Designing a minibinder for a Pseudoclavibacter transcriptional regulator

The target is a transcriptional regulator from Pseudoclavibacter: MTTATTSRLEVMNRLGRAMADPSRSRILMRLLDGPDYPARLASDLGLTRQNVSNHLTCLRDCGIVVGTPEGRQTRYEIADPHLTQSLTTLVGVVLAVDEAAPCQDTSCPVPGCCEPGS

The starting binder and first template is: QSAEERIDEALSSFLELFEDGAEEEDEEPLEEFARGLNQFLAVAGASAAARRRVLRRLRRRWRELVRERRRRRR

Predicted starting complex, target first:
Amino acid sequence: MTTATTSRLEVMNRLGRAMADPSRSRILMRLLDGPDYPARLASDLGLTRQNVSNHLTCLRDCGIVVGTPEGRQTRYEIADPHLTQSLTTLVGVVLAVDEAAPCQDTSCPVPGCCEPGS
Amino acid sequence: QSAEERIDEALSSFLELFEDGAEEEDEEPLEEFARGLNQFLAVAGASAAARRRVLRRLRRRWRELVRERRRRRR
Repeated sequence: MTTATTSRLEVMNRLGRAMADPSRSRILMRLLDGPDYPARLASDLGLTRQNVSNHLTCLRDCGIVVGTPEGRQTRYEIADPHLTQSLTTLVGVVLAVDEAAPCQDTSCPVPGCCEPGS
Repeated sequence: QSAEERIDEALSSFLELFEDGAEEEDEEPLEEFARGLNQFLAVAGASAAARRRVLRRLRRRWRELVRERRRRRR
């Protein structure tokens, strides 16, 4: 349970850096749904195999994903199921709120929709 | 349960993964994470308004956790 204070904050910092790249975020988003393979990720996301492999290596070196050899290919998945659960829940809540009610501030002046300066 | 309450609950669960180290933290790892989370939520399809809302609540929640830990540590 207890990790060194610095290592916990460093993991959060690494996650932030990992998510800052749009392609890497698309890969991470797919891995929230379960393990996947570099070839399929590349095909599904319209990225090159090399680009996907580089991003997966980055995610692995940051400790966010793990790779498991399966014959000629490697299966990647998020290393910590608590991270999977927490990110999936957060994304799901944010999207559900976005769909159901753009915002509760009735003075929301479009065109930014619901961003009246708070 | 209101939209803000649902967002706060999800954020609290997420931040528990990192809160053991919140004693002296003020903003530096939070802001880098906030930037990354903003991009991640944009990839997920969240509107700019929703992302700003979530990030505002993230910052608020983190400050609350830091303050509560300082009070309990004494």

All structures and effects described here are computed predictions, and none has been confirmed by experiment.

1. With Glu32Lys + Phe40Val + Val43Trp, predicted affinity falls. In the template, the binder's Phe40, on helix 2, lies against a largely hydrophobic target patch of Met19, Ser25, Leu28, Met29, Leu32, Leu87 and Val91. The smaller valine reaches only the methionines. Lys32 gives up a salt bridge to target Arg17, while Trp43 trades target Ser25 for Met29. The underfilled patch is a plausible cause, though the substitutions are not tested separately.

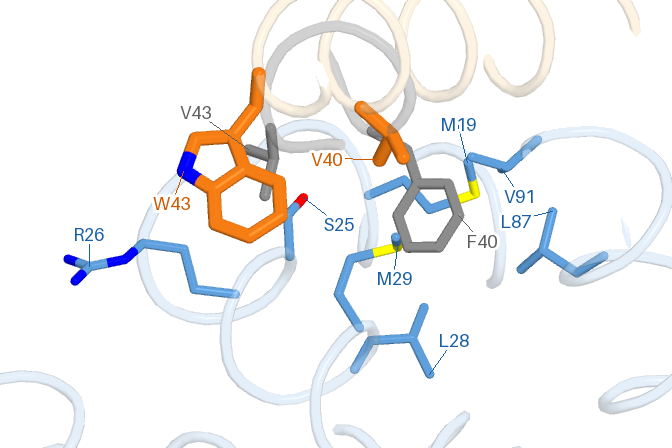
Phe40Val and Val43Trp near target Met19, Arg26 and Met29, with old side chains in gray, new ones in orange and target residues in blue. Here and below, any dashes link polar atoms that lie close in one sampled model; the text counts only contacts that most of the models share.

2. Leu11His + Leu37Ile + Ala46Arg sends predicted affinity sharply down. The binder's Leu11, on helix 1, rests on target Leu90, which the more polar histidine only grazes. Ile37 keeps Leu90 and adds target Met19, and Arg46, in a loop, makes little contact. The whole binder shifts, losing contacts with target Leu15, Val97 and Asp98, so the damage is hard to assign.

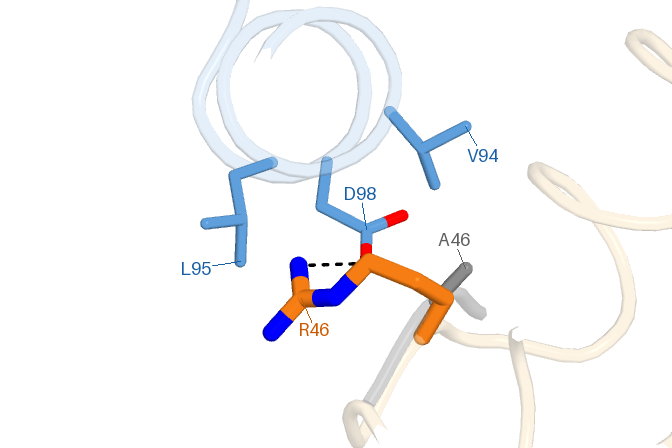
Ala46Arg beside target Val94, Leu95 and Asp98.

3. Predicted affinity falls with Leu17Tyr + Val43Asp + Arg52Tyr. On helix 1, Tyr17 gains a hydrogen bond to target Asp80 but loses leucine's contact with Leu83. Asp43 hydrogen-bonds to target Ser25 in place of valine's packing against Ser25 and Arg26. Tyr52, on helix 3, finds the target's tail. The new hydrogen bonds may not repay the lost packing and the cost of taking polar groups out of water.

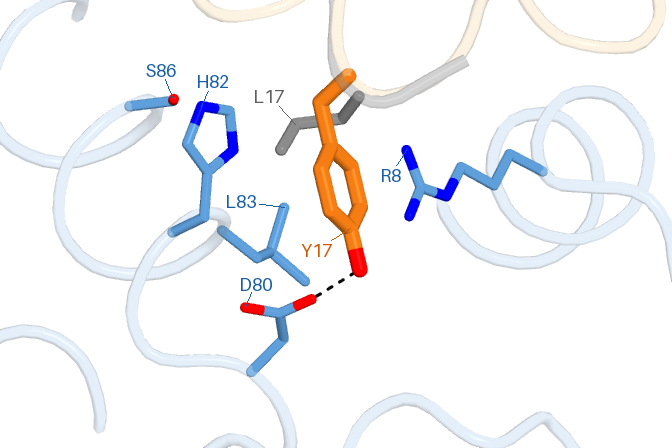
Leu17Tyr among target Arg8, Asp80, His82 and Leu83.

4. For Phe14Leu + Pro29Met + Gln39Thr, predicted affinity rises, and this design becomes the template. Leu14 keeps target Ser86 and Leu87 but releases Leu15. The binder's Met29 adds target Asn13 to proline's contact with Leu9, and Thr39 keeps target Ala20 and Pro22 while leaving Met19. Nearby, binder Ser13 gains a backbone hydrogen bond to target Ser86. The helices may sit more comfortably, but no single substitution can be credited.

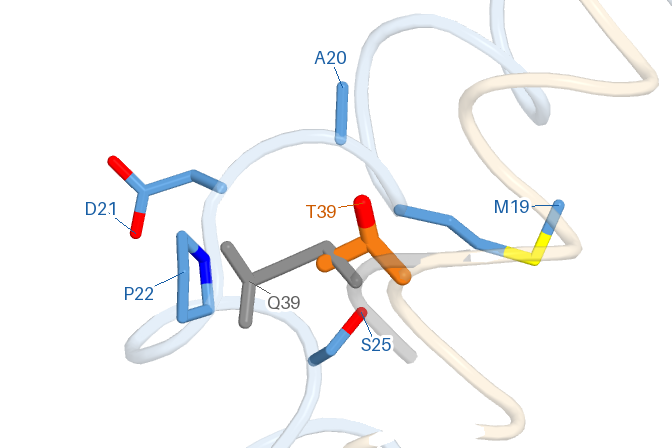
Gln39Thr near target Met19, Ala20 and Pro22.

5. Val43Gln leaves predicted affinity about the same, so the template stays. Glutamine meets the same target residues as valine: Pro22, Ser25 and Arg26. This partly polar surface seems to accept either side chain.

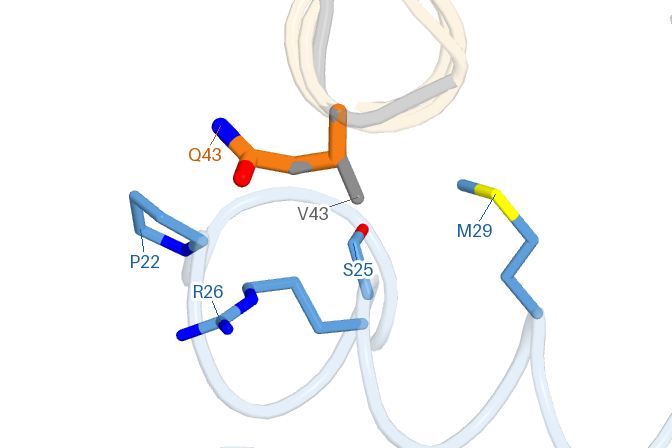
Val43Gln against target Pro22, Ser25 and Arg26.

6. Arg6Leu + Phe40Thr + Ala50Trp lowers predicted affinity. Leu6 makes firmer contact with target Val93, and Trp50 adds target Val97. Thr40, however, retains only a contact with target Met29 and a hydrogen bond to Ser25. As in design 1, a small residue leaves much of the hydrophobic patch uncovered, which probably outweighs the gains elsewhere.

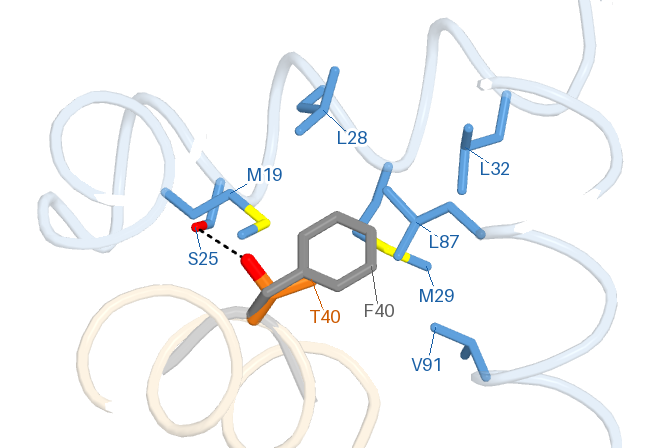
Phe40Thr facing target Met19, Ser25, Leu28 and Met29.

7. Predicted affinity barely moves with Phe40Ile, and the template keeps phenylalanine. Isoleucine holds target Met19, Ser25, Leu28 and Met29 but falls short of Leu87 and Val91. The binder's neighboring Leu41 picks up target Val91 and Val94, which may compensate. An aromatic ring is evidently not essential here in the model.

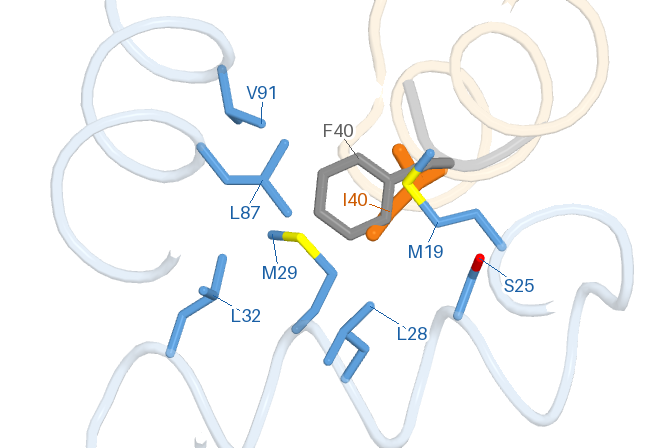
Phe40Ile with target Met19, Leu28, Met29, Leu87 and Val91.

8. Leu11Val + Glu23Ala + Glu32Arg raises predicted affinity and gives the next template. The substituted residues do not explain why. The binder's Val11 has less contact with target Leu90 than leucine had, and position 23 has no steady contact before or after. Glu32 was by now only brushing the target, and Arg32 brings a like charge close to target Arg17. The benefit may be indirect, since binder Met29 now reaches target Met12 and binder Leu41 reaches Leu90.

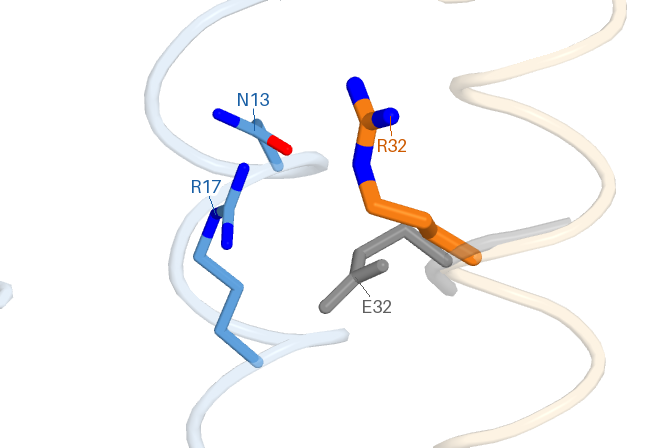
Glu32Arg near target Asn13 and Arg17.

9. With Leu17Tyr + Arg32Tyr + Phe33Val, predicted affinity drops. Tyr32 replaces the like-charge pairing with a hydrogen bond to target Arg17, which looks favorable. But the binder's Phe33, on helix 2, covered target Met12, Leu15, Gly16 and Met19, and valine retains only Met12. Tyr17 also loses leucine's backbone hydrogen bond to target Arg8, forming one to His82 instead. Shrinking Phe33 is a likely cost, although tyrosine at 17 may contribute.

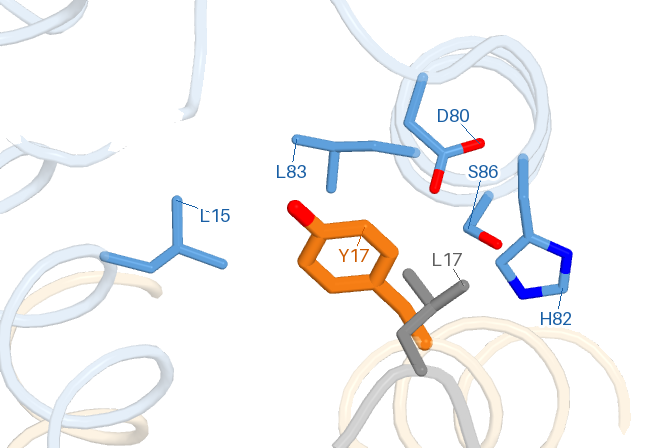
Leu17Tyr near target Asp80, His82 and Leu83.

10. Asp20Pro has little effect on predicted affinity and is not kept. The binder's Asp20, late in helix 1, only skims target Arg8, and proline makes no lasting contact. Binder Glu19 gains a salt bridge to Arg8, perhaps offsetting contacts lost with target Leu9 and Leu90.

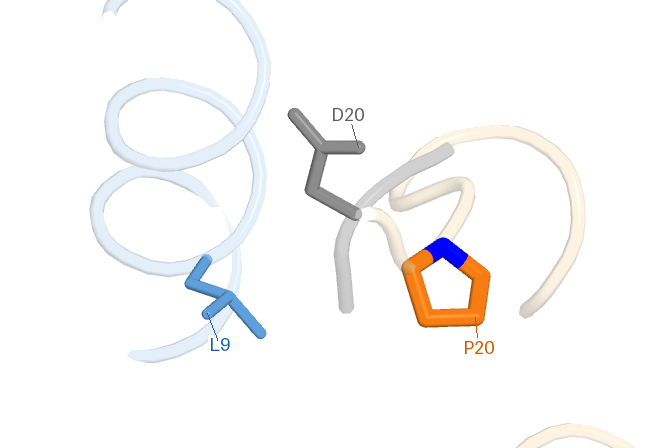
Asp20Pro with target Leu9.

11. Predicted affinity declines with Leu14Phe + Leu17His + Ala42Gly. The restored Phe14 adds target Leu90, but binder Ser13 loses a hydrogen bond to target Ser86. His17, like tyrosine before it, turns toward target Asp80, and the backbone hydrogen bond to Arg8 disappears. Position 42 makes no steady contact either way, though glycine could loosen helix 2. Any of these changes might be responsible.

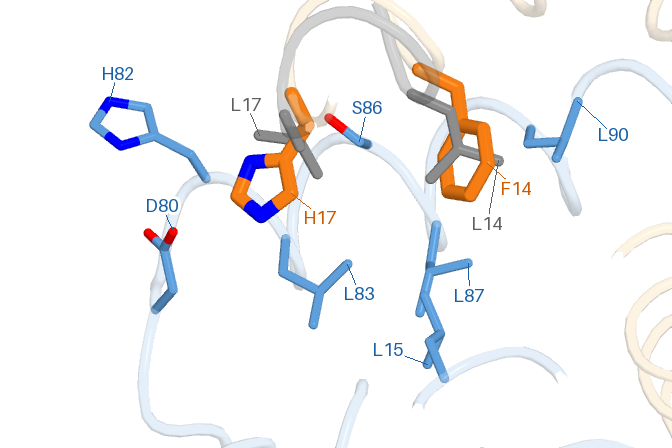
Leu17His and Leu14Phe near target Asp80, His82, Ser86 and Leu90.

12. Ala42Pro alone makes predicted affinity fall. Neither residue has a steady contact with the target, so the cause probably lies in the backbone. Proline lacks the amide hydrogen that a helix needs and could distort helix 2 close to Phe40. Consistent with this, binder Val43 loses target Pro22, and binder Val54 slides from target Val94 to Leu90.

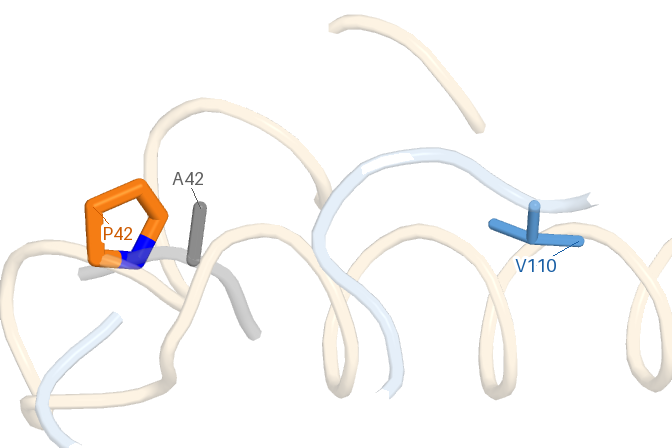
Ala42Pro with target Val110.

13. Phe18Pro produces a large fall in predicted affinity. The binder's Phe18, on helix 1, nestles against target Val11, Met12 and Leu15, whereas proline merely brushes Arg8. Binder Leu17 also loses its backbone hydrogen bond to Arg8. The substitution removes a large hydrophobic side chain and probably disturbs the helix too, and the two effects cannot be separated.

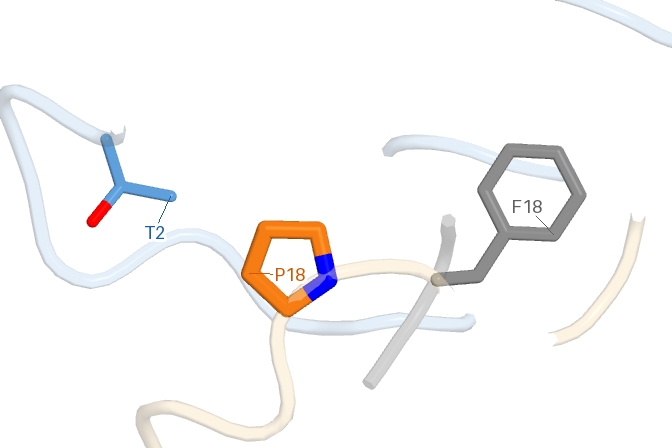
Phe18Pro with target Thr2, the old binder laid onto the new pose.

14. Under Ala10Asn + Asp20Glu + Phe40Leu, predicted affinity goes down. Asn10 adds target Thr89 but places a polar amide against Leu90, and Glu20 leans on target Arg8. Leu40 keeps much of the hydrophobic patch while missing target Leu28 and Val91. Valine and threonine also missed Leu28, whereas isoleucine reached it. This suggests that side-chain shape matters, though Asn10 could equally be the cause.

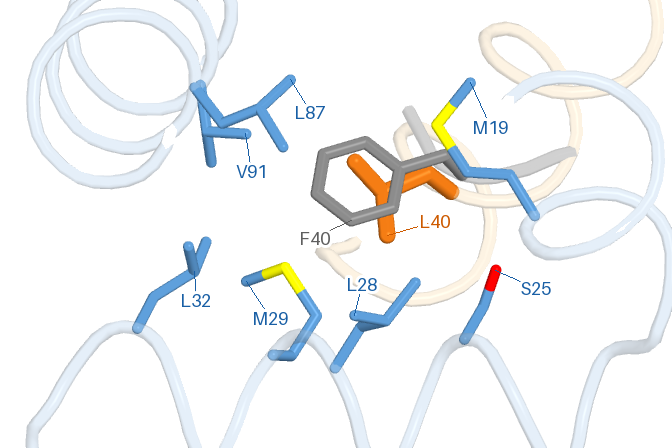
Phe40Leu facing target Met19, Leu28, Leu87 and Val91.

15. Leu41Ile + Ala42Leu + Ala48Met leaves predicted affinity essentially unchanged, and the template stands. Ile41 keeps target Leu90 and adds Val94, while binder Leu17 loses its backbone hydrogen bond to target Arg8. Positions 42 and 48 still make no steady contact, so their extra hydrophobic bulk has little to offer the interface.

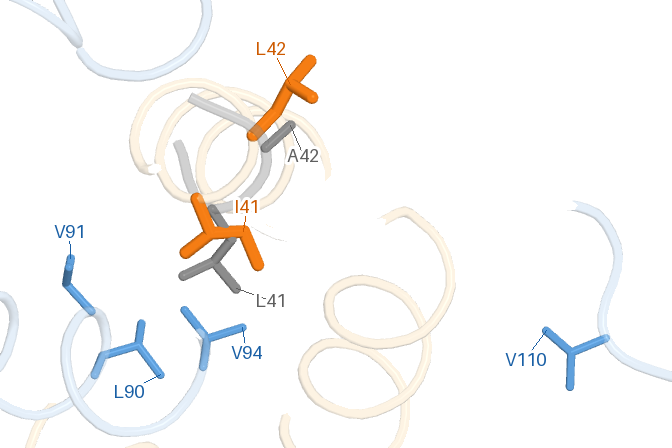
Leu41Ile and Ala42Leu with target Leu90, Val91 and Val94.

16. Predicted affinity rises with Glu25Ser, which is kept. In the template, Glu25 sits in the loop between the binder's helices 1 and 2 without steady target contact. Serine settles against target Leu9, while binder Glu24 leaves that residue and binder Met29 leaves target Met12. A small, uncharged side chain may let the loop fit better against a hydrophobic leucine.

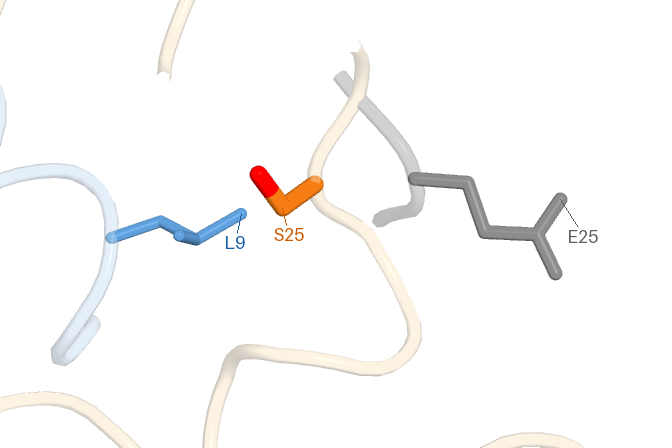
Glu25Ser beside target Leu9.

Design 16 is the best overall, with a confidently modelled interface and predicted affinity far above that of the starting binder. It carries Leu11Val + Phe14Leu + Glu23Ala + Glu25Ser + Pro29Met + Glu32Arg + Gln39Thr.

Its sequence is: QSAEERIDEAVSSLLELFEDGAAESDEEMLERFARGLNTFLAVAGASAAARRRVLRRLRRRWRELVRERRRRRR

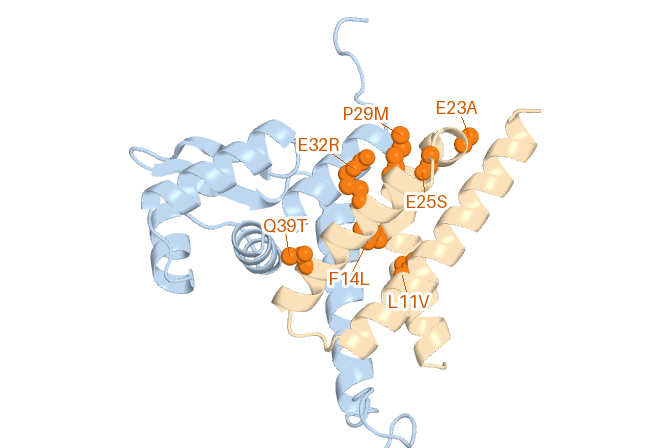
The final complex, with the target in pale blue, the binder in pale orange and side chains that differ from the start as orange spheres.

The predictions favor a binder that covers this target's hydrophobic helical surfaces from well-formed helices of its own. Large nonpolar side chains appear to carry the interface: binder Phe18 against target Val11 and Met12, Phe33 against Met12, Leu15 and Met19, and Phe40 across the patch from Met19 to Val91. Isoleucine can stand in at 40. Around these, the favored design has binder Leu14 and Leu17 along the target stretch from His82 to Leu87, and Ala10, Leu37 and Leu41 on target Leu90. Binder Ser13, Leu17 and Ser47 hydrogen-bond to target Ser86, Arg8 and Asp98, respectively. Serine is preferred to glutamate at binder position 25, and position 43 accepts valine or glutamine.

The clearest things to avoid are prolines at binder positions 18 and 42. Smaller residues at 33, valine, threonine or leucine at 40, and tyrosine or histidine at 17 also look unfavorable, though each appears only alongside other substitutions. Across these predictions, a new hydrogen bond is a poor trade for lost hydrophobic packing.